Engineer: The target is a DUF3006 domain-containing protein from Bacillales: MIRTGKYTVESIENDQVKLLSKEDETIAELLPVESFSFEIKEGDIVSVESNGSESGFEITLLETETNEMKSKVGDLLEKLKNKK

The starting antibody Fv, numbered sequentially along each chain, is: VH: EVQLQESGPSLVKPSQTLSLTCSVTGDSITRQSWSWIRKFPGNKLEYMGYIDYYAETYYHPSLKSRISITRDTSKNQYYLQLNSVTTEDTATYYCASENRYVWGAGTTVTVSS VL: DIVLTQSPATLSVTPGDSVSLSCRASQSVSHFLHWYQQKSHESPRLLIKYAKTLQSGIPSRFSGSGSGTDFTLSINSVETEDFGMYFCQQDRLALWTFGGGTKLEIK

Here is the predicted structure of the unmutated complex.
């Protein structure tokens, strides 16, 4: 059973997605691509929650958090390029 | 197709800082997570830590007080700094792709007075 | 703090023999167990990923089995280029740990 919480998508290979937990120990999980109801990309931040059924969990893209992290890196690079 | 190459000094004196560079080709350094690993005399391997996709770092607890891993995206390189070295830090140092399990060739560092 | 214990420490064989190398984890690593070969003065080379997946370019005489805490690397009909060190590695936790290695040497 995958632990609930936030994960970073570490790699996508051969229809398998490796997730790294954002918890202290950074636990790895491996899920088939079919587990995602959205297009998954490396670097995405996702949330895994119990869906209330015995067999189930739901995975959602934390789009705002993902975009904020990508934007912070991009903004820093643009600022560095614009300095003398 | 990802390739990694370590570079840096082969000899460092005790109490100094060991600084190593990993040059990456075949992929952008911002698209993966990258680690440093060392092999001691006697073939014991130790995972030192890694820098992730968002430049966040995770270190082995025994090294936390003296290790730093950083990256430079414009040069496609990442770095190891290990402060206050002793002879027990003598090892072959490897950089590696966390995502692809590909290792560099390794560089041997001797800590000696 | 996941400890990987490899056995035997040294395995002396004649080319053509078939061998099995053991890796035991102190707690379950699920399928997050990988096998490497390292020859003298070379970097480690990944043989098996996720316990059982043979990597591209690795001869089919290599195979992996197991899950959880007990893992085996098998080599059918050892060839002279197979001699060297073999390590298991886990990344069930992102801070990897390694086994102590098994040296495969010619008898």
């Amino acid at each position: 059973m995958i632990r609930t919480g936030k994960y970073t998508v570490e790699s996508i290979e051969n229809d398998q997605v490796k997730l790294l937990s954002k918890e202290d120990e950074t636990i790895a999980e491996l899920l088939p691509v079919e587990s995602f109801s959205f297009e998954i990309k490396e670097g995405d931040i996702v949330s895994v929650e119990s869906n209330g059924s015995e067999s189930g969990f739901e995975i959602t893209l934390l789009e705002t958090e993902t975009n904020e992290m990508k934007s912070k890196v991009g903004d820093l690079l643009e600022k560095l390029k614009n300095k003398k | 197709e990802v390739q990694l190459q370590e570079s840096g000094p082969s000899l460092v004196k005790p109490s100094q800082t060991l600084s190593l560079t990993c040059s990456v080709t075949g992929d952008s350094i911002t698209r993966q997570s990258w680690s440093w690993i060392r092999k001691f005399p006697g073939n014991k391997l130790e995972y030192m830590g890694y820098i992730d996709y968002y430049a966040e770092t995770y270190y082995h607890p025994s090294l936390k007080s003296r290790i730093s891993i950083t990256r430079d995206t414009s040069k496609n390189q990442y770095y190891l700094q290990l402060n206050s070295v002793t002879t027990e830090d003598t090892a072959t140092y490897y950089c590696a792709s966390e995502n692809r399990y590909v290792w560099g060739a390794g560089t041997t560092v001797t800590v000696s007075s | 703090d996941i400890v990987l214990t490899q056995s035997p420490a040294t395995l002396s064989v004649t080319p053509g023999d078939s061998v099995s190398l053991s890796c035991r984890a102190s707690q379950s690593v699920s399928h997050f167990l990988h096998w490497y070969q390292q020859k003298s003065h070379e970097s480690p080379r990944l043989l098996i990923k996720y316990a059982k997946t043979l990597q591209s370019g690795i001869p089919s005489r290599f195979s992996g089995s197991g899950s959880g805490t007990d893992f085996t690397l098998s080599i059918n009909s050892v060839e002279t280029e197979d001699f060297g060190m073999y390590f298991c590695q886990q990344d069930r936790l992102a801070l990897w740990t390694f086994g102590g290695g098994t040296k495969l040497e010619i008898k």

What does the site look like?

Analyst: All structures and outcomes here are computed rather than measured, with each effect judged by comparing the scores of predicted interfaces. Binder residues carry VH or VL, and the rest belong to the target.

The site is mostly strands and loops. It mixes acidic E10, E13, E25, E29 and E42 with basic K18 and hydrophobic L20, I27 and L30. VH covers E10 and G43 and reaches a helix at M69 and K70, while VL lies along T26 to L30.

Engineer: What does VL R92K do?

Analyst: Computed binding is about level with the parent, meaning the best design so far, so arginine stays. Lysine keeps both the hydrogen bonding to the A28 backbone and the salt bridge with E29, which suggests that either positive side chain can serve.

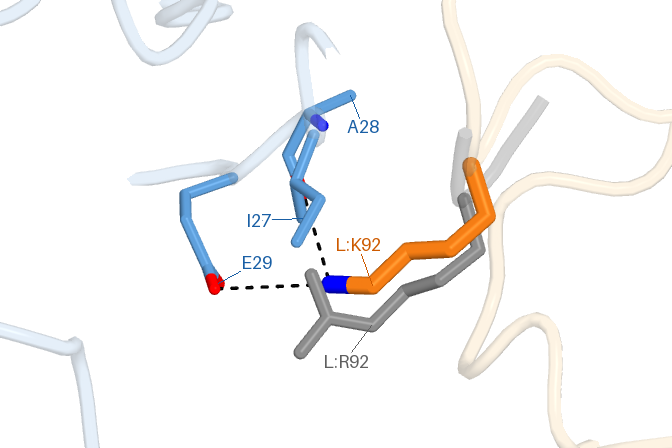
VL R92K beside target I27, A28 and E29, with the old side chain gray, the new one orange and target residues blue. Each close-up shows one of several predicted models, with close polar atoms joined by dashes; some don't hold up in repeat predictions, and the text doesn't count them.

Engineer: And VL F32L/R92Y?

Analyst: That variant is predicted to bind far worse. In the parent, VL F32 rests against A28, E29 and L30, and VL R92 pairs with E29. The variant cannot be placed reliably, so its contacts are unknown. Losing the flat ring at the first position or the charge at the second could be responsible.

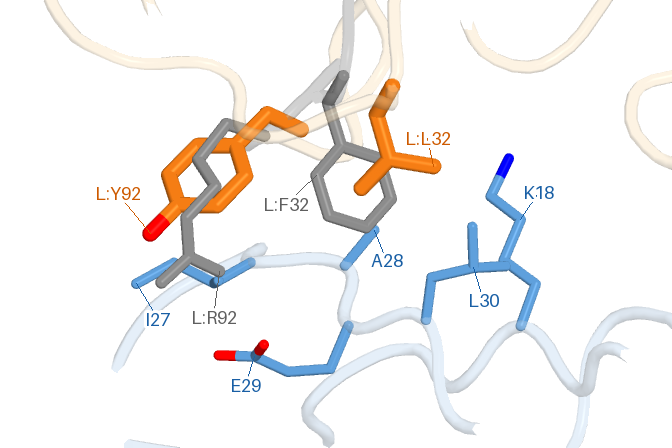
VL F32L/R92Y with target K18 and I27 to L30.

Engineer: How about VH A55G/E98Q with VL L93P?

Analyst: Computed binding goes down sharply. Beforehand, VH A55 has no lasting contact, VH E98 grazes E10 and K18, and VL L93 lies against I27. No dependable bound structure emerges afterward. Glycine loosens a backbone and proline restricts it, so loop shape may suffer, but no single edit can be blamed.

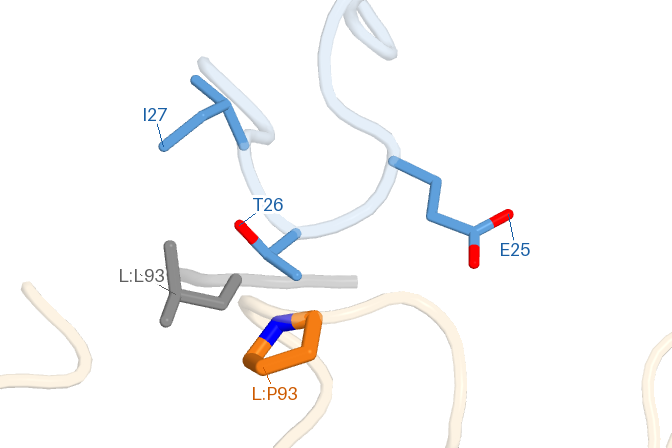
VL L93P near target E25, T26 and I27.

Engineer: What happens with VL Y50D?

Analyst: It is expected to reduce affinity greatly. The tyrosine covers L30, while the aspartate's placement is uncertain. A small negative group is probably a poor replacement for a ring beside leucine, especially on an acidic target.

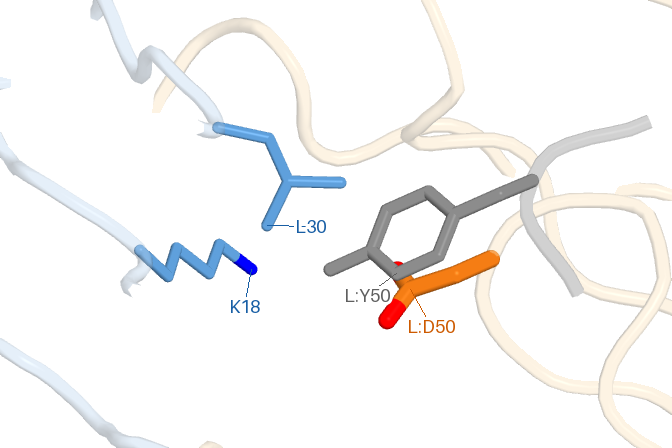
VL Y50D with target K18 and L30.

Engineer: What about VH Y50G with VL R92Y?

Analyst: The pair is far inferior by the score. It removes the VH ring that skims L20 and T26, along with the VL charge facing E29, and the resulting arrangement is unresolved. Both variants containing VL R92Y fare badly, though neither isolates it.

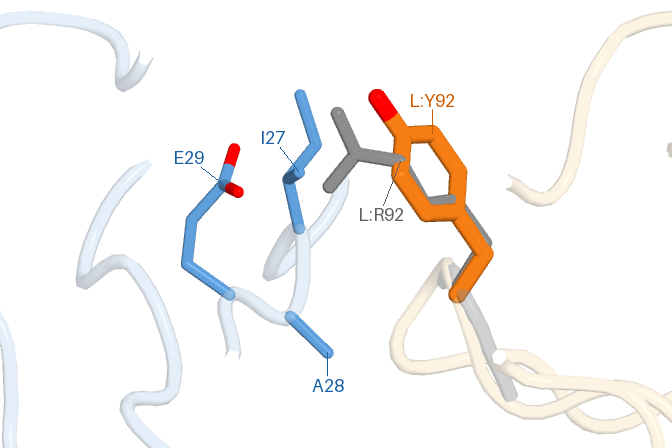
VL R92Y, laid onto the parent's pose, beside target I27, A28 and E29.

Engineer: And VH Y50W/Y53W with VL Y50T?

Analyst: That combination is computed to be unfavorable. In the parent, VH Y50 sits lightly by L20 and T26, VH Y53 meets G43, and VL Y50 meets L30. The new geometry is too uncertain to read, so crowding in VH and the missing VL ring are both candidate causes.

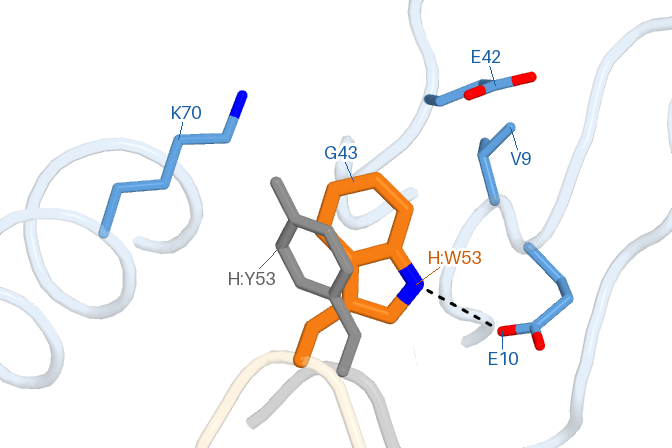
VH Y53W among target V9, E10, E42, G43 and K70.

Engineer: What does VH E98Q do alone?

Analyst: It is expected to enhance affinity, and this variant becomes the parent. Glutamate makes marginal contact with E10 and K18, whereas glutamine only brushes K18, and neighboring VH N99 gains a hydrogen bond to K18. Removing a negative charge near E10 plausibly eases repulsion. The earlier loss with this edit therefore probably involves VH A55G or VL L93P.

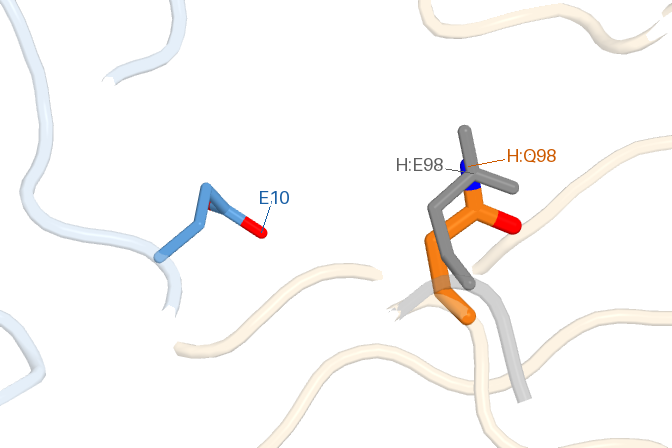
VH E98Q beside target E10.

Engineer: From that parent, how does VL L93S fare?

Analyst: Computed binding goes down. Leucine lies against E25 and I27, while serine touches T26 instead. The backbone hydrogen bond of VL A94 moves from T26 to E25, and VH N99 loses hydrogen bonds to E10 and K18. A longer side chain reaching I27 may help hold the loop in register.

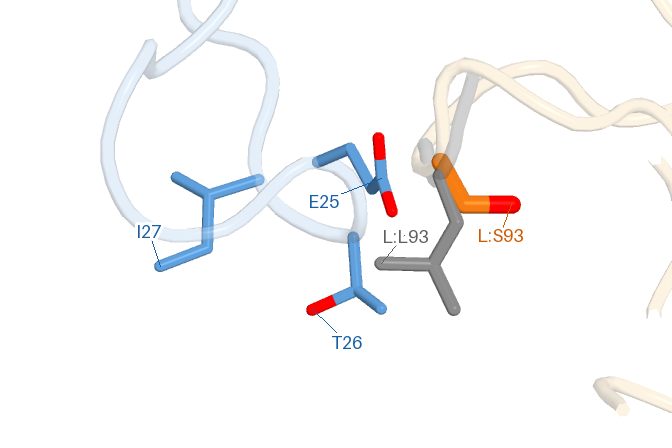
VL L93S with target E25, T26 and I27.

Engineer: And VH Y50A?

Analyst: It is predicted to bind worse. Tyrosine's light contact with L20 and T26 disappears, VL A94 comes off L20, and VH N99 again loses bonds to E10 and K18. VH Y53 and VH Y54 gain contact with E42 and I45, respectively, without making up the difference. The ring seems to support the surrounding interface despite touching little itself.

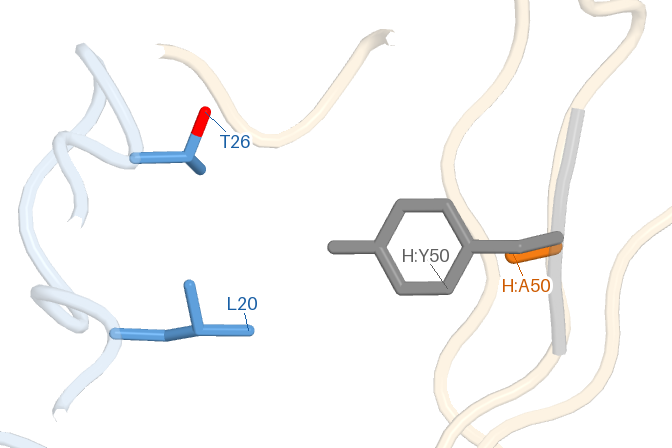
VH Y50A near target L20 and T26.

Engineer: What about VH Y58A with VL L93E?

Analyst: This variant is inferior by the score. Alanine gives up the tyrosine's contact with T26, and glutamate keeps I27 but leaves E25. VH R100 gains a salt bridge with E13, while the same VH N99 bonds are lost. The cause could be the missing ring, an acid placed near E25, or both.

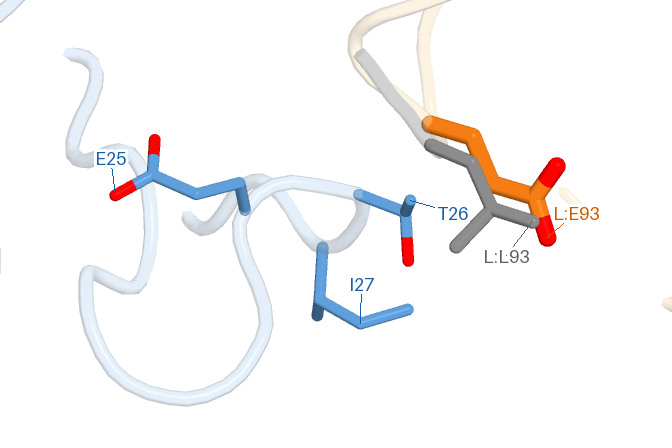
VL L93E beside target E25, T26 and I27.

Engineer: How does VH Y53W do alone?

Analyst: Predicted binding is essentially unchanged, so the parent keeps tyrosine. Tryptophan retains G43, spreads onto E10 and E42, and hydrogen-bonds to E10. The contacts do not explain why this brings no gain.

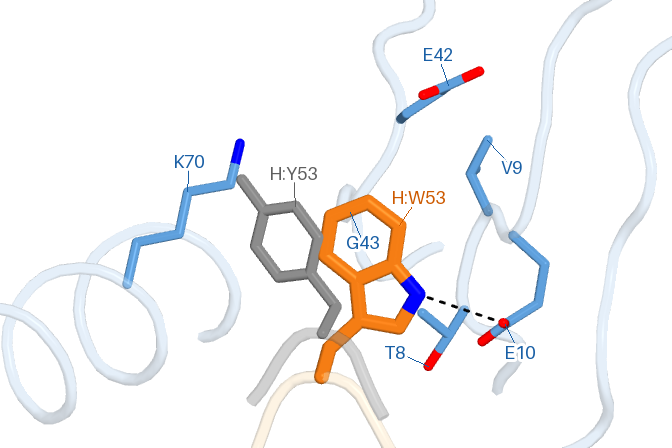
VH Y53W with target T8, V9, E10, E42, G43 and K70.

Engineer: And VH S33F with VL L93R?

Analyst: Computed binding goes up, and both edits carry forward. Phenylalanine trades serine's hydrogen bond to E10 for contact across T8, E10 and L20. Arginine preserves leucine's contact with I27 and forms a salt bridge with E25. Elsewhere, VH Q98 bonds to E10 as VH N99 loses bonds to E10 and K18, VH Y53 reaches E42, and VH E56 meets M69. Fuller packing and matched charge may both help, but their shares cannot be separated.

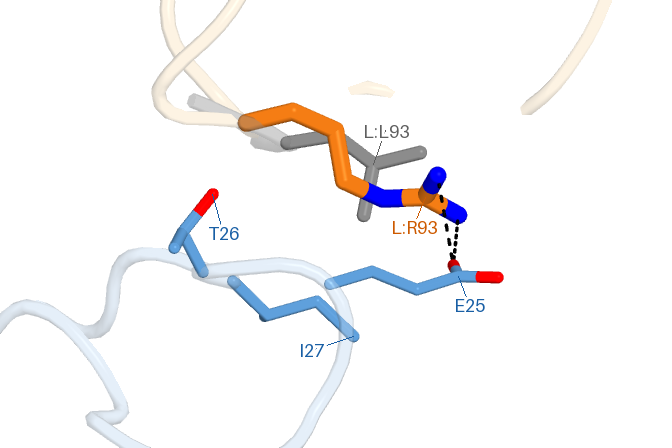
VL L93R near target E25, T26 and I27.

Engineer: What about VH R31N with VL S30K/Q55E?

Analyst: The set is computed to be favorable and gives the new parent. VL S30 has no stable partner, whereas lysine forms a salt bridge with E29. VH position 31 only grazes E42 either way, and VL position 55 has no persistent contact before or after. The salt bridge is the most visible explanation, though it is not isolated.

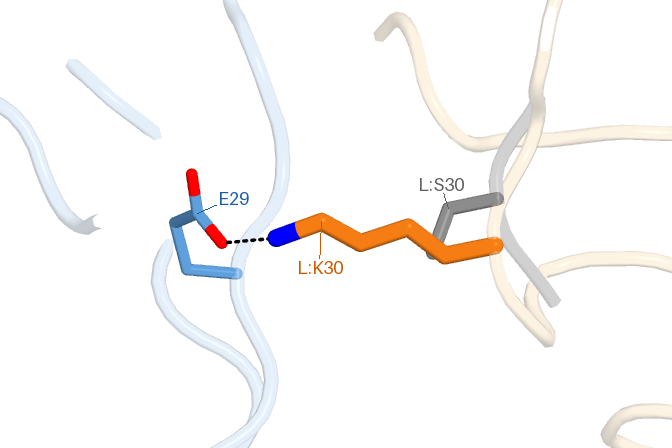
VL S30K beside target E29.

Engineer: How does VH F33S with VL K30E/R93Q fare?

Analyst: It is expected to reduce affinity. Serine recovers its hydrogen bond to E10 but surrenders the ring's broader contact, while VH Y50 leaves L20 and VH Q98 loses its bond to E10. VL E30 puts a like charge beside E29 in place of the salt bridge. VL Q93 rests on I27, just as arginine does in this parent. Lost packing and repulsion are thus the likelier causes.

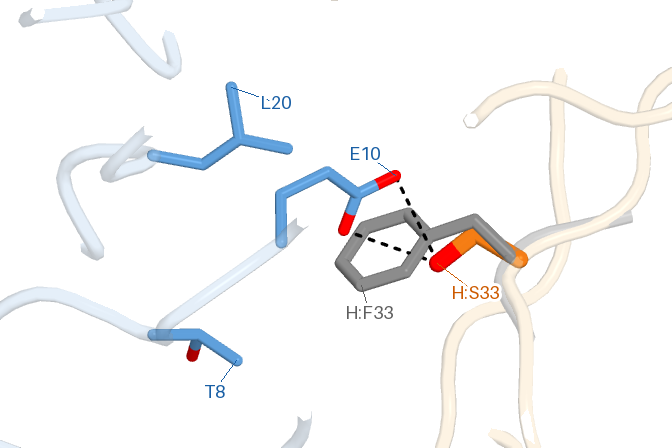
VH F33S with target T8, E10 and L20.

Engineer: And VL R92M?

Analyst: The variant is predicted to bind worse. Methionine keeps the backbone-to-backbone hydrogen bond with A28, but loses arginine's side-chain bond to that backbone and the salt bridge with E29. Since lysine preserves those contacts and scores about level with arginine, the position appears to need a positive hydrogen-bond donor, with length alone insufficient.

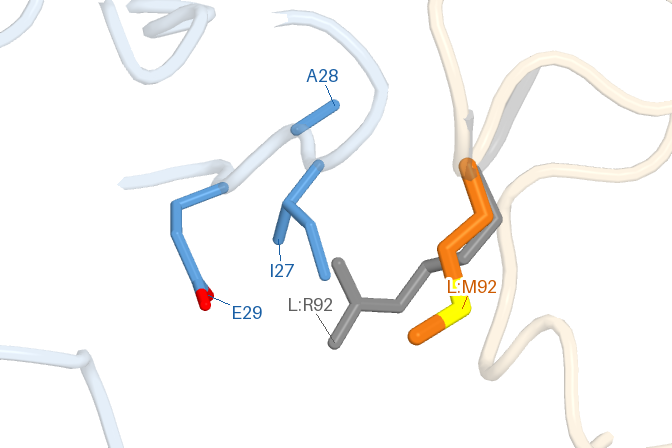
VL R92M beside target I27, A28 and E29.

Engineer: Which design comes out best overall?

Analyst: The one carrying VH R31N/S33F/E98Q and VL S30K/Q55E/L93R: VH: EVQLQESGPSLVKPSQTLSLTCSVTGDSITNQFWSWIRKFPGNKLEYMGYIDYYAETYYHPSLKSRISITRDTSKNQYYLQLNSVTTEDTATYYCASQNRYVWGAGTTVTVSS VL: DIVLTQSPATLSVTPGDSVSLSCRASQSVKHFLHWYQQKSHESPRLLIKYAKTLESGIPSRFSGSGSGTDFTLSINSVETEDFGMYFCQQDRRALWTFGGGTKLEIK

It is predicted to bind far better than the starting Fv, with moderate confidence in the modelled interface.

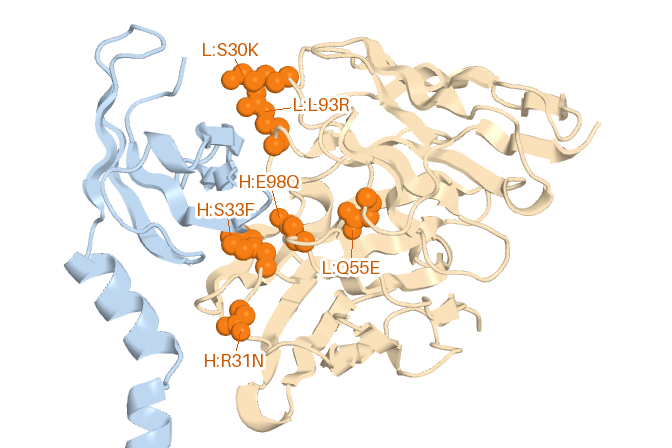
The whole final complex, with the target pale blue, the binder pale orange and side chains that differ from the start as orange spheres.

Engineer: What does this target want from a binder?

Analyst: The predictions favor positive side chains facing its acids: arginine or lysine at VL 92 and, on evidence from combined edits, lysine at VL 30, both toward E29. Near E10, they prefer neutral glutamine to glutamate at VH 98. The salt bridges of VH R100 with E42, VL K49 with E13 and VL D91 with K18 appear in both the starting and final models, though no variant tests them.

They also favor aromatic rings over the hydrophobic patches. Single edits support VL Y50 at L30 and VH Y50 near L20, while the case for VH F33 and VL F32 rests on combinations. VH 53 accepts tyrosine or tryptophan. VL 93 appears to suit a side chain long enough to lie on I27, such as leucine or arginine, between the backbone bonds to T26 and A28.

The predictions argue against shrinking either chain's Y50, removing the charge at VL 92 and putting serine at VL 93. More tentatively, they also disfavor proline at VL 93 and acids facing E25 or E29.